Nanobody mutations against a DUF4440 domain-containing protein

The target is a DUF4440 domain-containing protein: MLTAKRAAVASTLLILGFITGLGARLPGQGKRDPTLEQLAREFAAAYTARDASKVAAFYADRAVVMPPDMPMVQGRENIEAYYLQGFAQSEGTLRLQPMESVIAGSSAYEAGTSSLVSVRGTGESAGKYVVVYERVRNEWKIVYDIFNNDPPVSR

The starting nanobody binder, numbered sequentially, is: QVQLQQSGGGLVQAGGSLRLSCAASGRLSSKSAVGWFRQAPGKEREFVGGIVWSNGFTTYADSVRGRFTISRDDAKATVYLQMNSLKPEDTAVYYCATIPYSHVFRSSSYYDIWGQGTQVTVSS

This is the structural model for those sequences.
Amino acid sequence: MLTAKRAAVASTLLILGFITGLGARLPGQGKRDPTLEQLAREFAAAYTARDASKVAAFYADRAVVMPPDMPMVQGRENIEAYYLQGFAQSEGTLRLQPMESVIAGSSAYEAGTSSLVSVRGTGESAGKYVVVYERVRNEWKIVYDIFNNDPPVSR
Amino acid sequence: QVQLQQSGGGLVQAGGSLRLSCAASGRLSSKSAVGWFRQAPGKEREFVGGIVWSNGFTTYADSVRGRFTISRDDAKATVYLQMNSLKPEDTAVYYCATIPYSHVFRSSSYYDIWGQGTQVTVSS
């Protein structure tokens, strides 16, 4: 009840106009927002530089990372520790290929594919992700980040 | 289910060393991590360090980095906490814990199986 007080009036007035197409995207349309694409590039650069503090700064204070095969990582401090631990155990160039993104007011999401290419050239892992953003003090911050890996090519 | 049995500990003067042991009752999965936590009287349990079982990767809280070392013995299914250059503020009950994931979580709430605790007292 109190949680809906801010959005109730604005959402009600725009429902009919926005149900069919306001900022909403159908999956697989392949549209990409230039602002979110830039954020994805900056994230990948920070990740490739193995700067856990810089990577964590893309996340909101209470953000959640959902890695494969383990519990959620909650909160920016824990997310920084997660990346620091990951960087100590791996290396490579991260590439993100956004497939589509949508900005809807103070919220946004992006879905895409990813790859991590070993510096030694010994392998590449591929995966996919969805990230949800929220606007915090005029910056887009990640609030939810889920990703997982594609299976290896050889079994 | 795996059980953890702790040993070691005791009273030591500042600057001294102690080694704690945490022995599992059976083989730990290659998908396991072991964490060390400590709790001083009247304080919350805090992370000390941990080890990923499969590859031996270790990580530490800033307060103990460079003074404490975690190692493992696969054959004995045992994790050790070597504590050097001990300070009075290291006085606490030390716990080991394990989780069936190849990641060291710093929050104690992630850990399913706990050792019984070992008292470490550092006198000035």

All structures and outcomes here are predicted by computation, and none is measured.

In the presence of Tyr101 to Trp and Arg106 to Val, both in the binder's CDR3 loop, predicted binding appears enhanced. Trp101 keeps tyrosine's contacts with target Met70 and Pro71 and adds Asp69. Arg106 only grazes target Ala81, whereas the compact valine settles against it and Asn78. Either gain could be responsible, and both mutations carry forward.

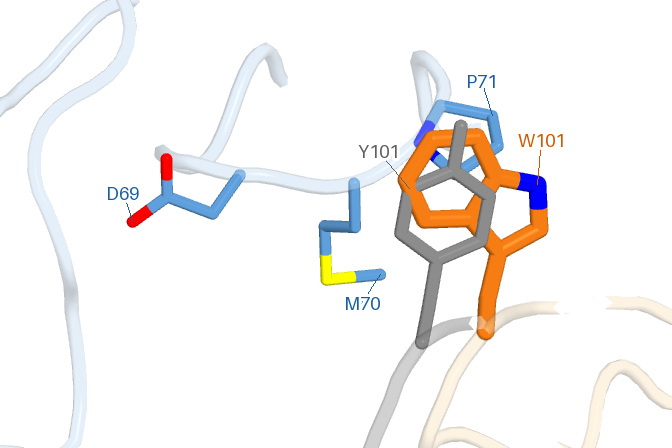
Tyr101 to Trp, with the old side chain gray, the new one orange, and target Asp69, Met70 and Pro71 blue. These views use one predicted model apiece and draw its polar contacts as dashes; the text follows the consensus of the predictions, so the two can differ.

Combining Phe57 to Tyr and Thr59 to Gln in CDR2 with Tyr110 to Glu in CDR3 strongly disfavors predicted binding. The mutant cannot be placed reliably. Tyr110 hydrogen-bonds to the target backbone at Met72 and Gln74, which the shorter, charged glutamate may be unable to do.

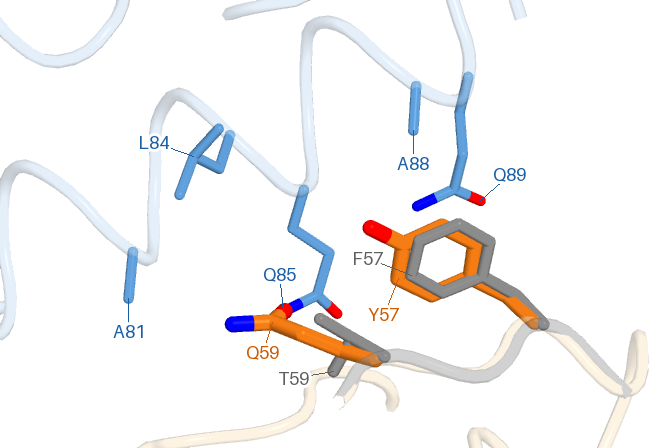
Phe57 to Tyr and Thr59 to Gln, overlaid on the earlier pose near target Gln85 and Ala88.

For His103 to Phe, Val106 to Gly and Tyr110 to Phe, computed binding is much weaker, with no dependable structure. Phenylalanine's side chain can reproduce neither His103's hydrogen bond to target Gln85 nor Tyr110's bonds, and glycine removes Val106's side chain. Any of these losses could matter.

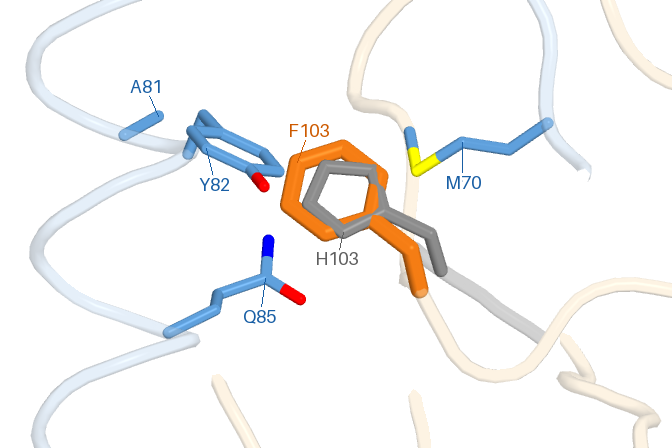
His103 to Phe beside target Met70, Tyr82 and Gln85.

Were the binder to take on Val52 to Ser in CDR2 and Phe105 to Trp in CDR3, the expected result would be a large loss of binding. Val52 makes no lasting target contact, while Phe105 rests on target Met70 and Pro71. Tryptophan may be too bulky there, though the mutant's placement is uncertain.

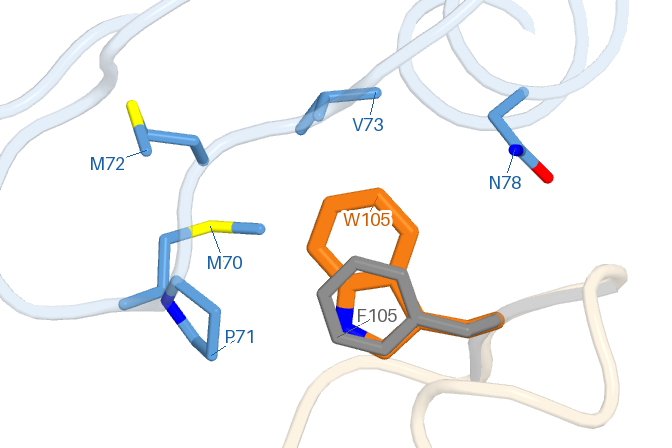
Phe105 to Trp, overlaid on the earlier pose near target Met70 and Pro71.

The mutant with Val104 to Thr, Ser107 to Gly and Tyr110 to His is predicted to bind far more loosely than the best design so far. Its geometry is unresolved. Losing the hydroxyls of Ser107, which bonds to target Asn78, and Tyr110 is a plausible cause.

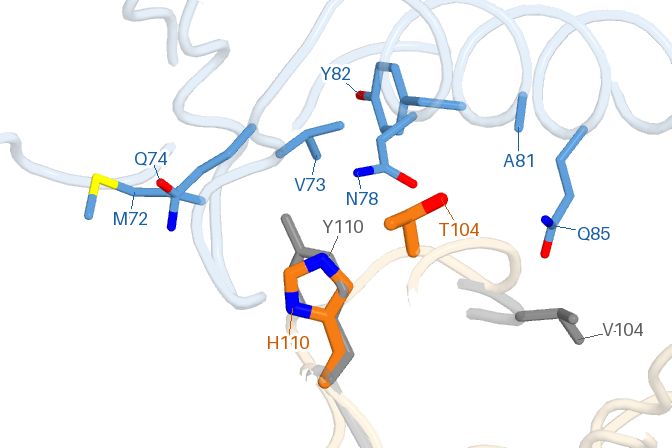
Tyr110 to His and Val104 to Thr, overlaid on the earlier pose near target Met72, Gln74 and Gln85.

With Asn55 to Arg, Phe57 to Tyr and Phe105 to Ser, the modelled complex seems much more loosely bound and has no clear arrangement. Arginine may disrupt the hydrogen bond from Asn55, in CDR2, to target Gln89, while serine removes the ring lying against target Met70 and Pro71.

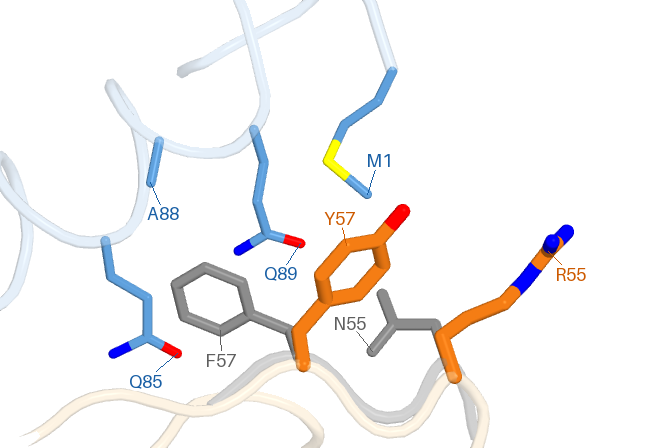
Phe57 to Tyr and Asn55 to Arg, overlaid on the earlier pose near target Gln85, Ala88 and Gln89.

In the presence of Phe57 to His, Val104 to Gln and Phe105 to Ile, predicted binding appears sharply diminished. Phe57 lies along target Gln85, Ala88 and Gln89, a helical surface that the smaller, polar histidine may cover poorly. Without a reliable structure, the other mutations are equally suspect.

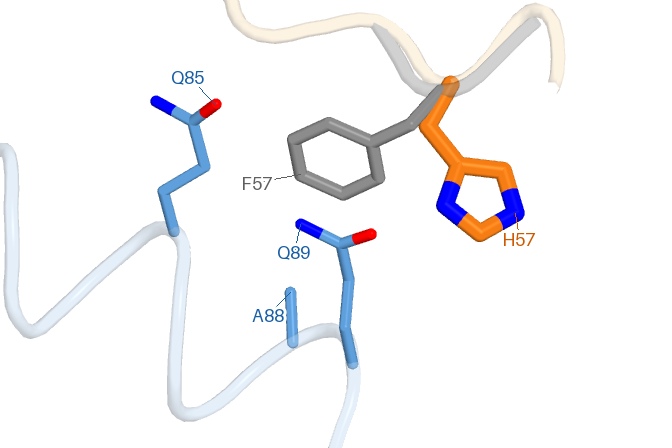
Phe57 to His, overlaid on the earlier pose near target Gln85, Ala88 and Gln89.

Tyr110 to Ile alone strongly disfavors predicted binding. Isoleucine touches target Pro71 but gives up the bonds to the Met72 and Gln74 backbone. Elsewhere, binder Asn55 and Phe57 leave target Gln89, gaining contacts with Ala88 and Leu84 respectively, and Trp101 trades packing against target Asp69 for a bond to its backbone. Nonpolar contact apparently cannot replace tyrosine's hydrogen bonding.

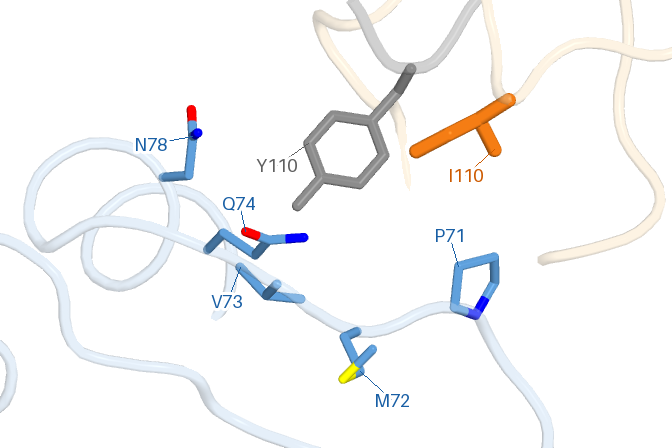
Tyr110 to Ile beside target Pro71, Met72 and Gln74.

For Val106 to Ala, Ser107 to Leu and Tyr110 to Phe, computed binding is far weaker, and the new contacts are unknown. Alanine offers less surface to target Asn78 and Ala81, and the other mutations remove hydroxyls that probably anchor the loop.

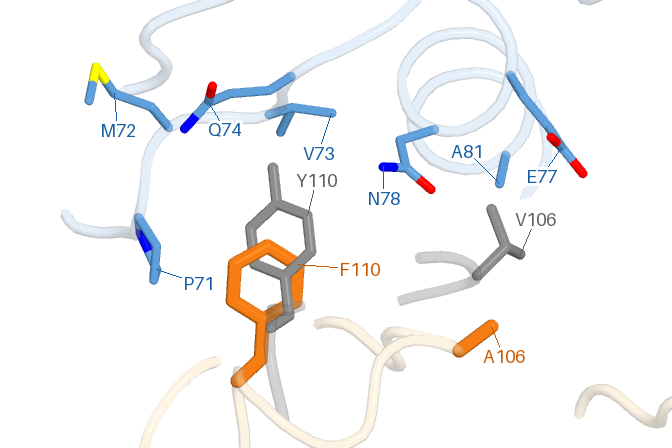
Tyr110 to Phe and Val106 to Ala beside target Met72, Gln74, Asn78 and Ala81.

Were the binder to adopt Thr59 to Ile, Phe105 to Tyr and Tyr110 to Lys, predicted binding would fall steeply. No trustworthy complex emerges. Thr59 only brushes target Gln85, so likelier causes are added polarity beside target Met70 and Pro71, or a flexible lysine replacing Tyr110's rigid ring.

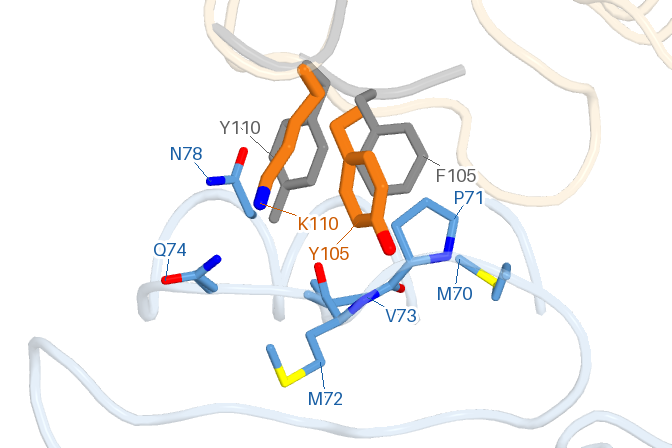
Phe105 to Tyr and Tyr110 to Lys, overlaid on the earlier pose near target Met70, Pro71 and Gln74.

The Ser107 to Thr mutant is predicted to bind more tightly than the best design so far. Threonine keeps the hydrogen bond to target Asn78 and adds contact with Glu77. Binder Phe105 gains target Val73, while Val106 gains target Glu77 and bonds to Asn78 through its own backbone. The extra methyl may seat the loop better, outweighing lost contacts with target Gln89 and Asp69. The mutation carries forward.

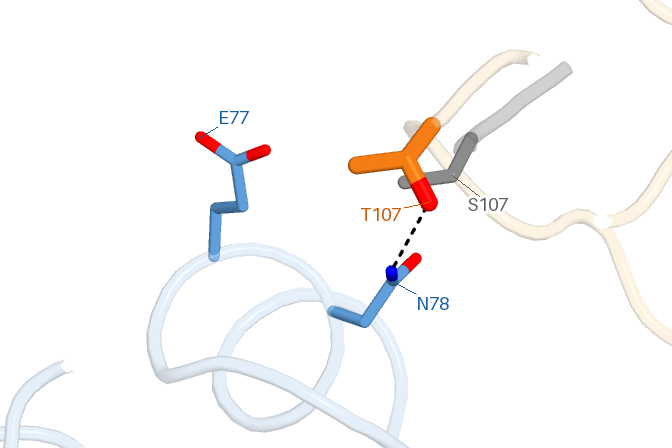
Ser107 to Thr beside target Glu77 and Asn78.

With Val104 to Phe and Val106 to Gly, the modelled complex seems far looser, its arrangement uncertain. Val104 bonds to target Gln85 through its own backbone, which a bulky ring might displace. Glycine removes the side chain nestled against target Glu77 and Asn78.

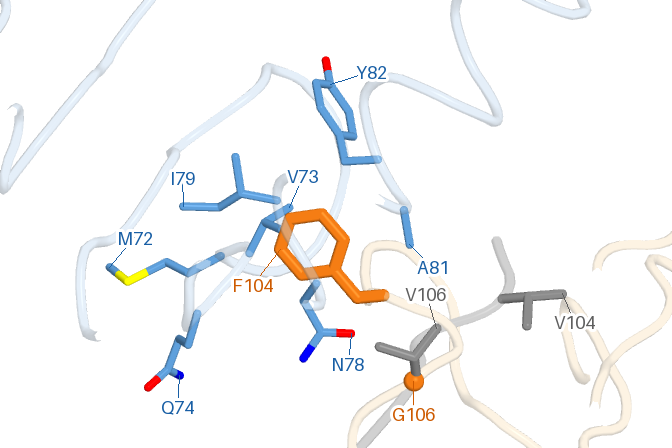
Val104 to Phe and Val106 to Gly, overlaid on the earlier pose near target Asn78, Ala81 and Tyr82.

In the presence of Thr59 to Arg, Phe105 to Leu and Val106 to Ile, predicted binding appears greatly diminished. Leucine may not match Phe105's flat contact across target Met70, Pro71, Val73 and Asn78, or the larger residues at binder positions 59 and 106 may crowd the helix. No dependable structure separates these possibilities.

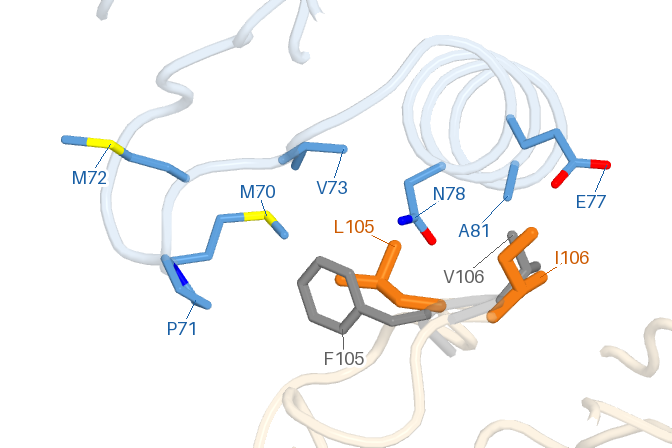
Phe105 to Leu and Val106 to Ile beside target Pro71, Val73, Glu77 and Asn78.

Combining Phe57 to Tyr, His103 to Val and Val104 to Ile favors predicted binding. Tyr57 stays against target Gln85 and Ala88 and adds a hydrogen bond to the Gln85 backbone. Val103 keeps target Met70 but loses histidine's contacts with Tyr82 and Gln85. Ile104 retains its backbone bond to target Gln85, and binder Ser102's backbone now joins in, perhaps given room by the smaller Val103. All three carry forward, with none credited alone. Tyr57 also appears in earlier losing mutants, so its partners evidently matter.

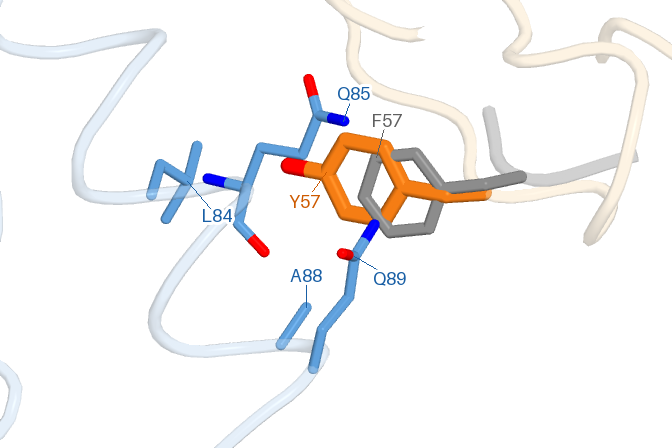
Phe57 to Tyr beside target Gln85 and Ala88.

For Tyr57 to Val, Ile104 to Leu and Val106 to Leu, computed binding is weaker. Both leucines preserve their backbone bonds, with Leu106 shifting its packing from target Asn78 to Ala81 while keeping Glu77. Val57 loses target Gln85 and scarcely reaches Ala88, and binder Ser102's bond disappears. The missing ring is a likely contributor.

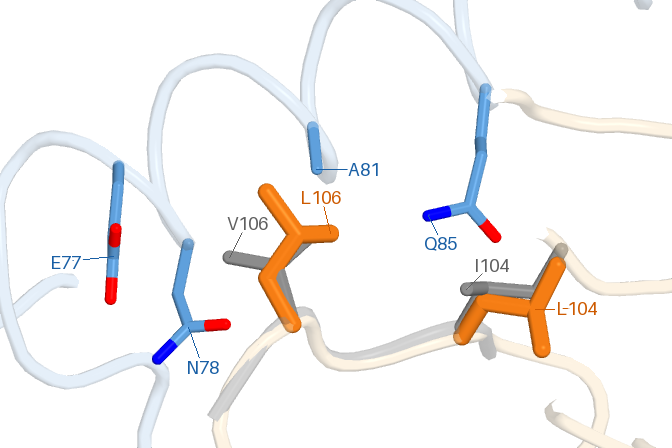
Val106 to Leu and Ile104 to Leu beside target Glu77, Asn78, Ala81 and Gln85.

Were the binder to take on Thr107 to Gly, the expected result would be a large loss of binding. Glycine still bonds to target Asn78, now through its own backbone. Binder Ile104 gains packing against target Gln85, but Ser102 loses its bond there. A backbone bond seems a poor substitute for the hydroxyl's, and glycine may also slacken the loop.

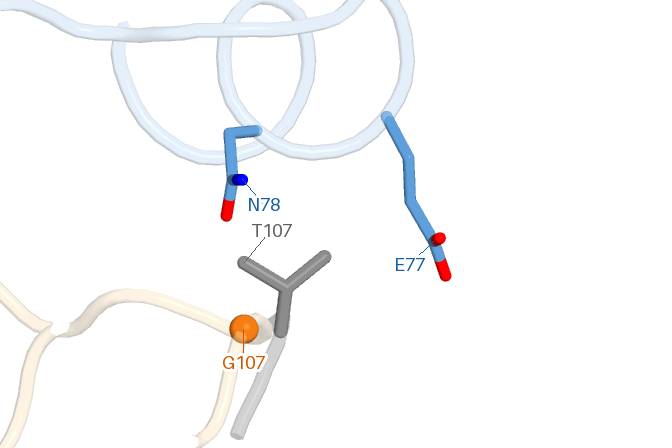
Thr107 to Gly beside target Glu77 and Asn78.

With Val52 to Ala and Phe105 to Ser, the modelled complex seems much more loosely bound and cannot be arranged with confidence. Val52 only skims target Gln85, whereas Phe105 leans on target Val73 and Asn78, so losing the ring is the likelier cause.

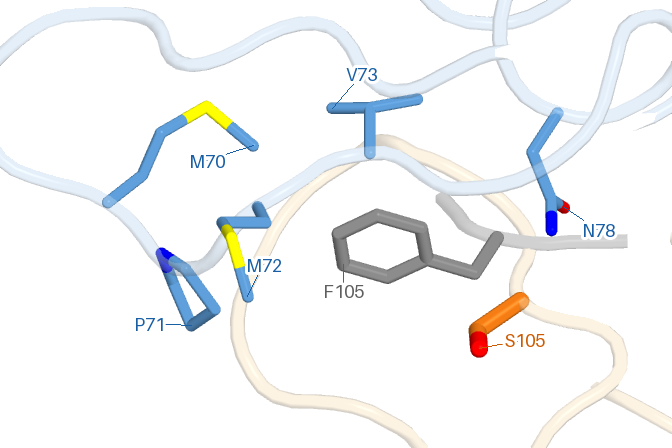
Phe105 to Ser beside target Val73 and Asn78.

The best design overall carries Phe57 to Tyr, Tyr101 to Trp, His103 to Val, Val104 to Ile, Arg106 to Val and Ser107 to Thr, and is predicted to bind far better than the start.

Its sequence is: QVQLQQSGGGLVQAGGSLRLSCAASGRLSSKSAVGWFRQAPGKEREFVGGIVWSNGYTTYADSVRGRFTISRDDAKATVYLQMNSLKPEDTAVYYCATIPWSVIFVTSSYYDIWGQGTQVTVSS

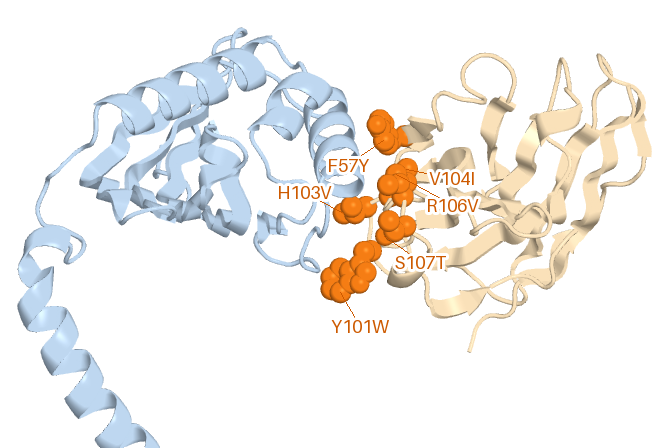
The final complex, with the target pale blue, the binder pale orange, and side chains that differ from the start as orange spheres.

The predictions favor a binder whose CDR3 combines nonpolar packing with well-placed hydroxyls. The clearest evidence, from single mutations, supports Tyr110 bonding to the target backbone at Met72 and Gln74, and Thr107 bonding to target Asn78. Combined mutations suggest large rings at binder Trp101, over target Met70 and Pro71, and Phe105, against target Val73 and Asn78. They also suggest branched nonpolar residues at binder positions 103, 104 and 106, with the loop's backbone bonding to target Gln85 and Asn78. From CDR2, Tyr57 supplies both packing and a hydrogen bond at target Gln85.

The predictions disfavor replacing binder Tyr110 or putting glycine at 107. Every mutant that replaces Phe105, or puts glycine or alanine at 106, also fares much worse, although those mutations are never tested alone.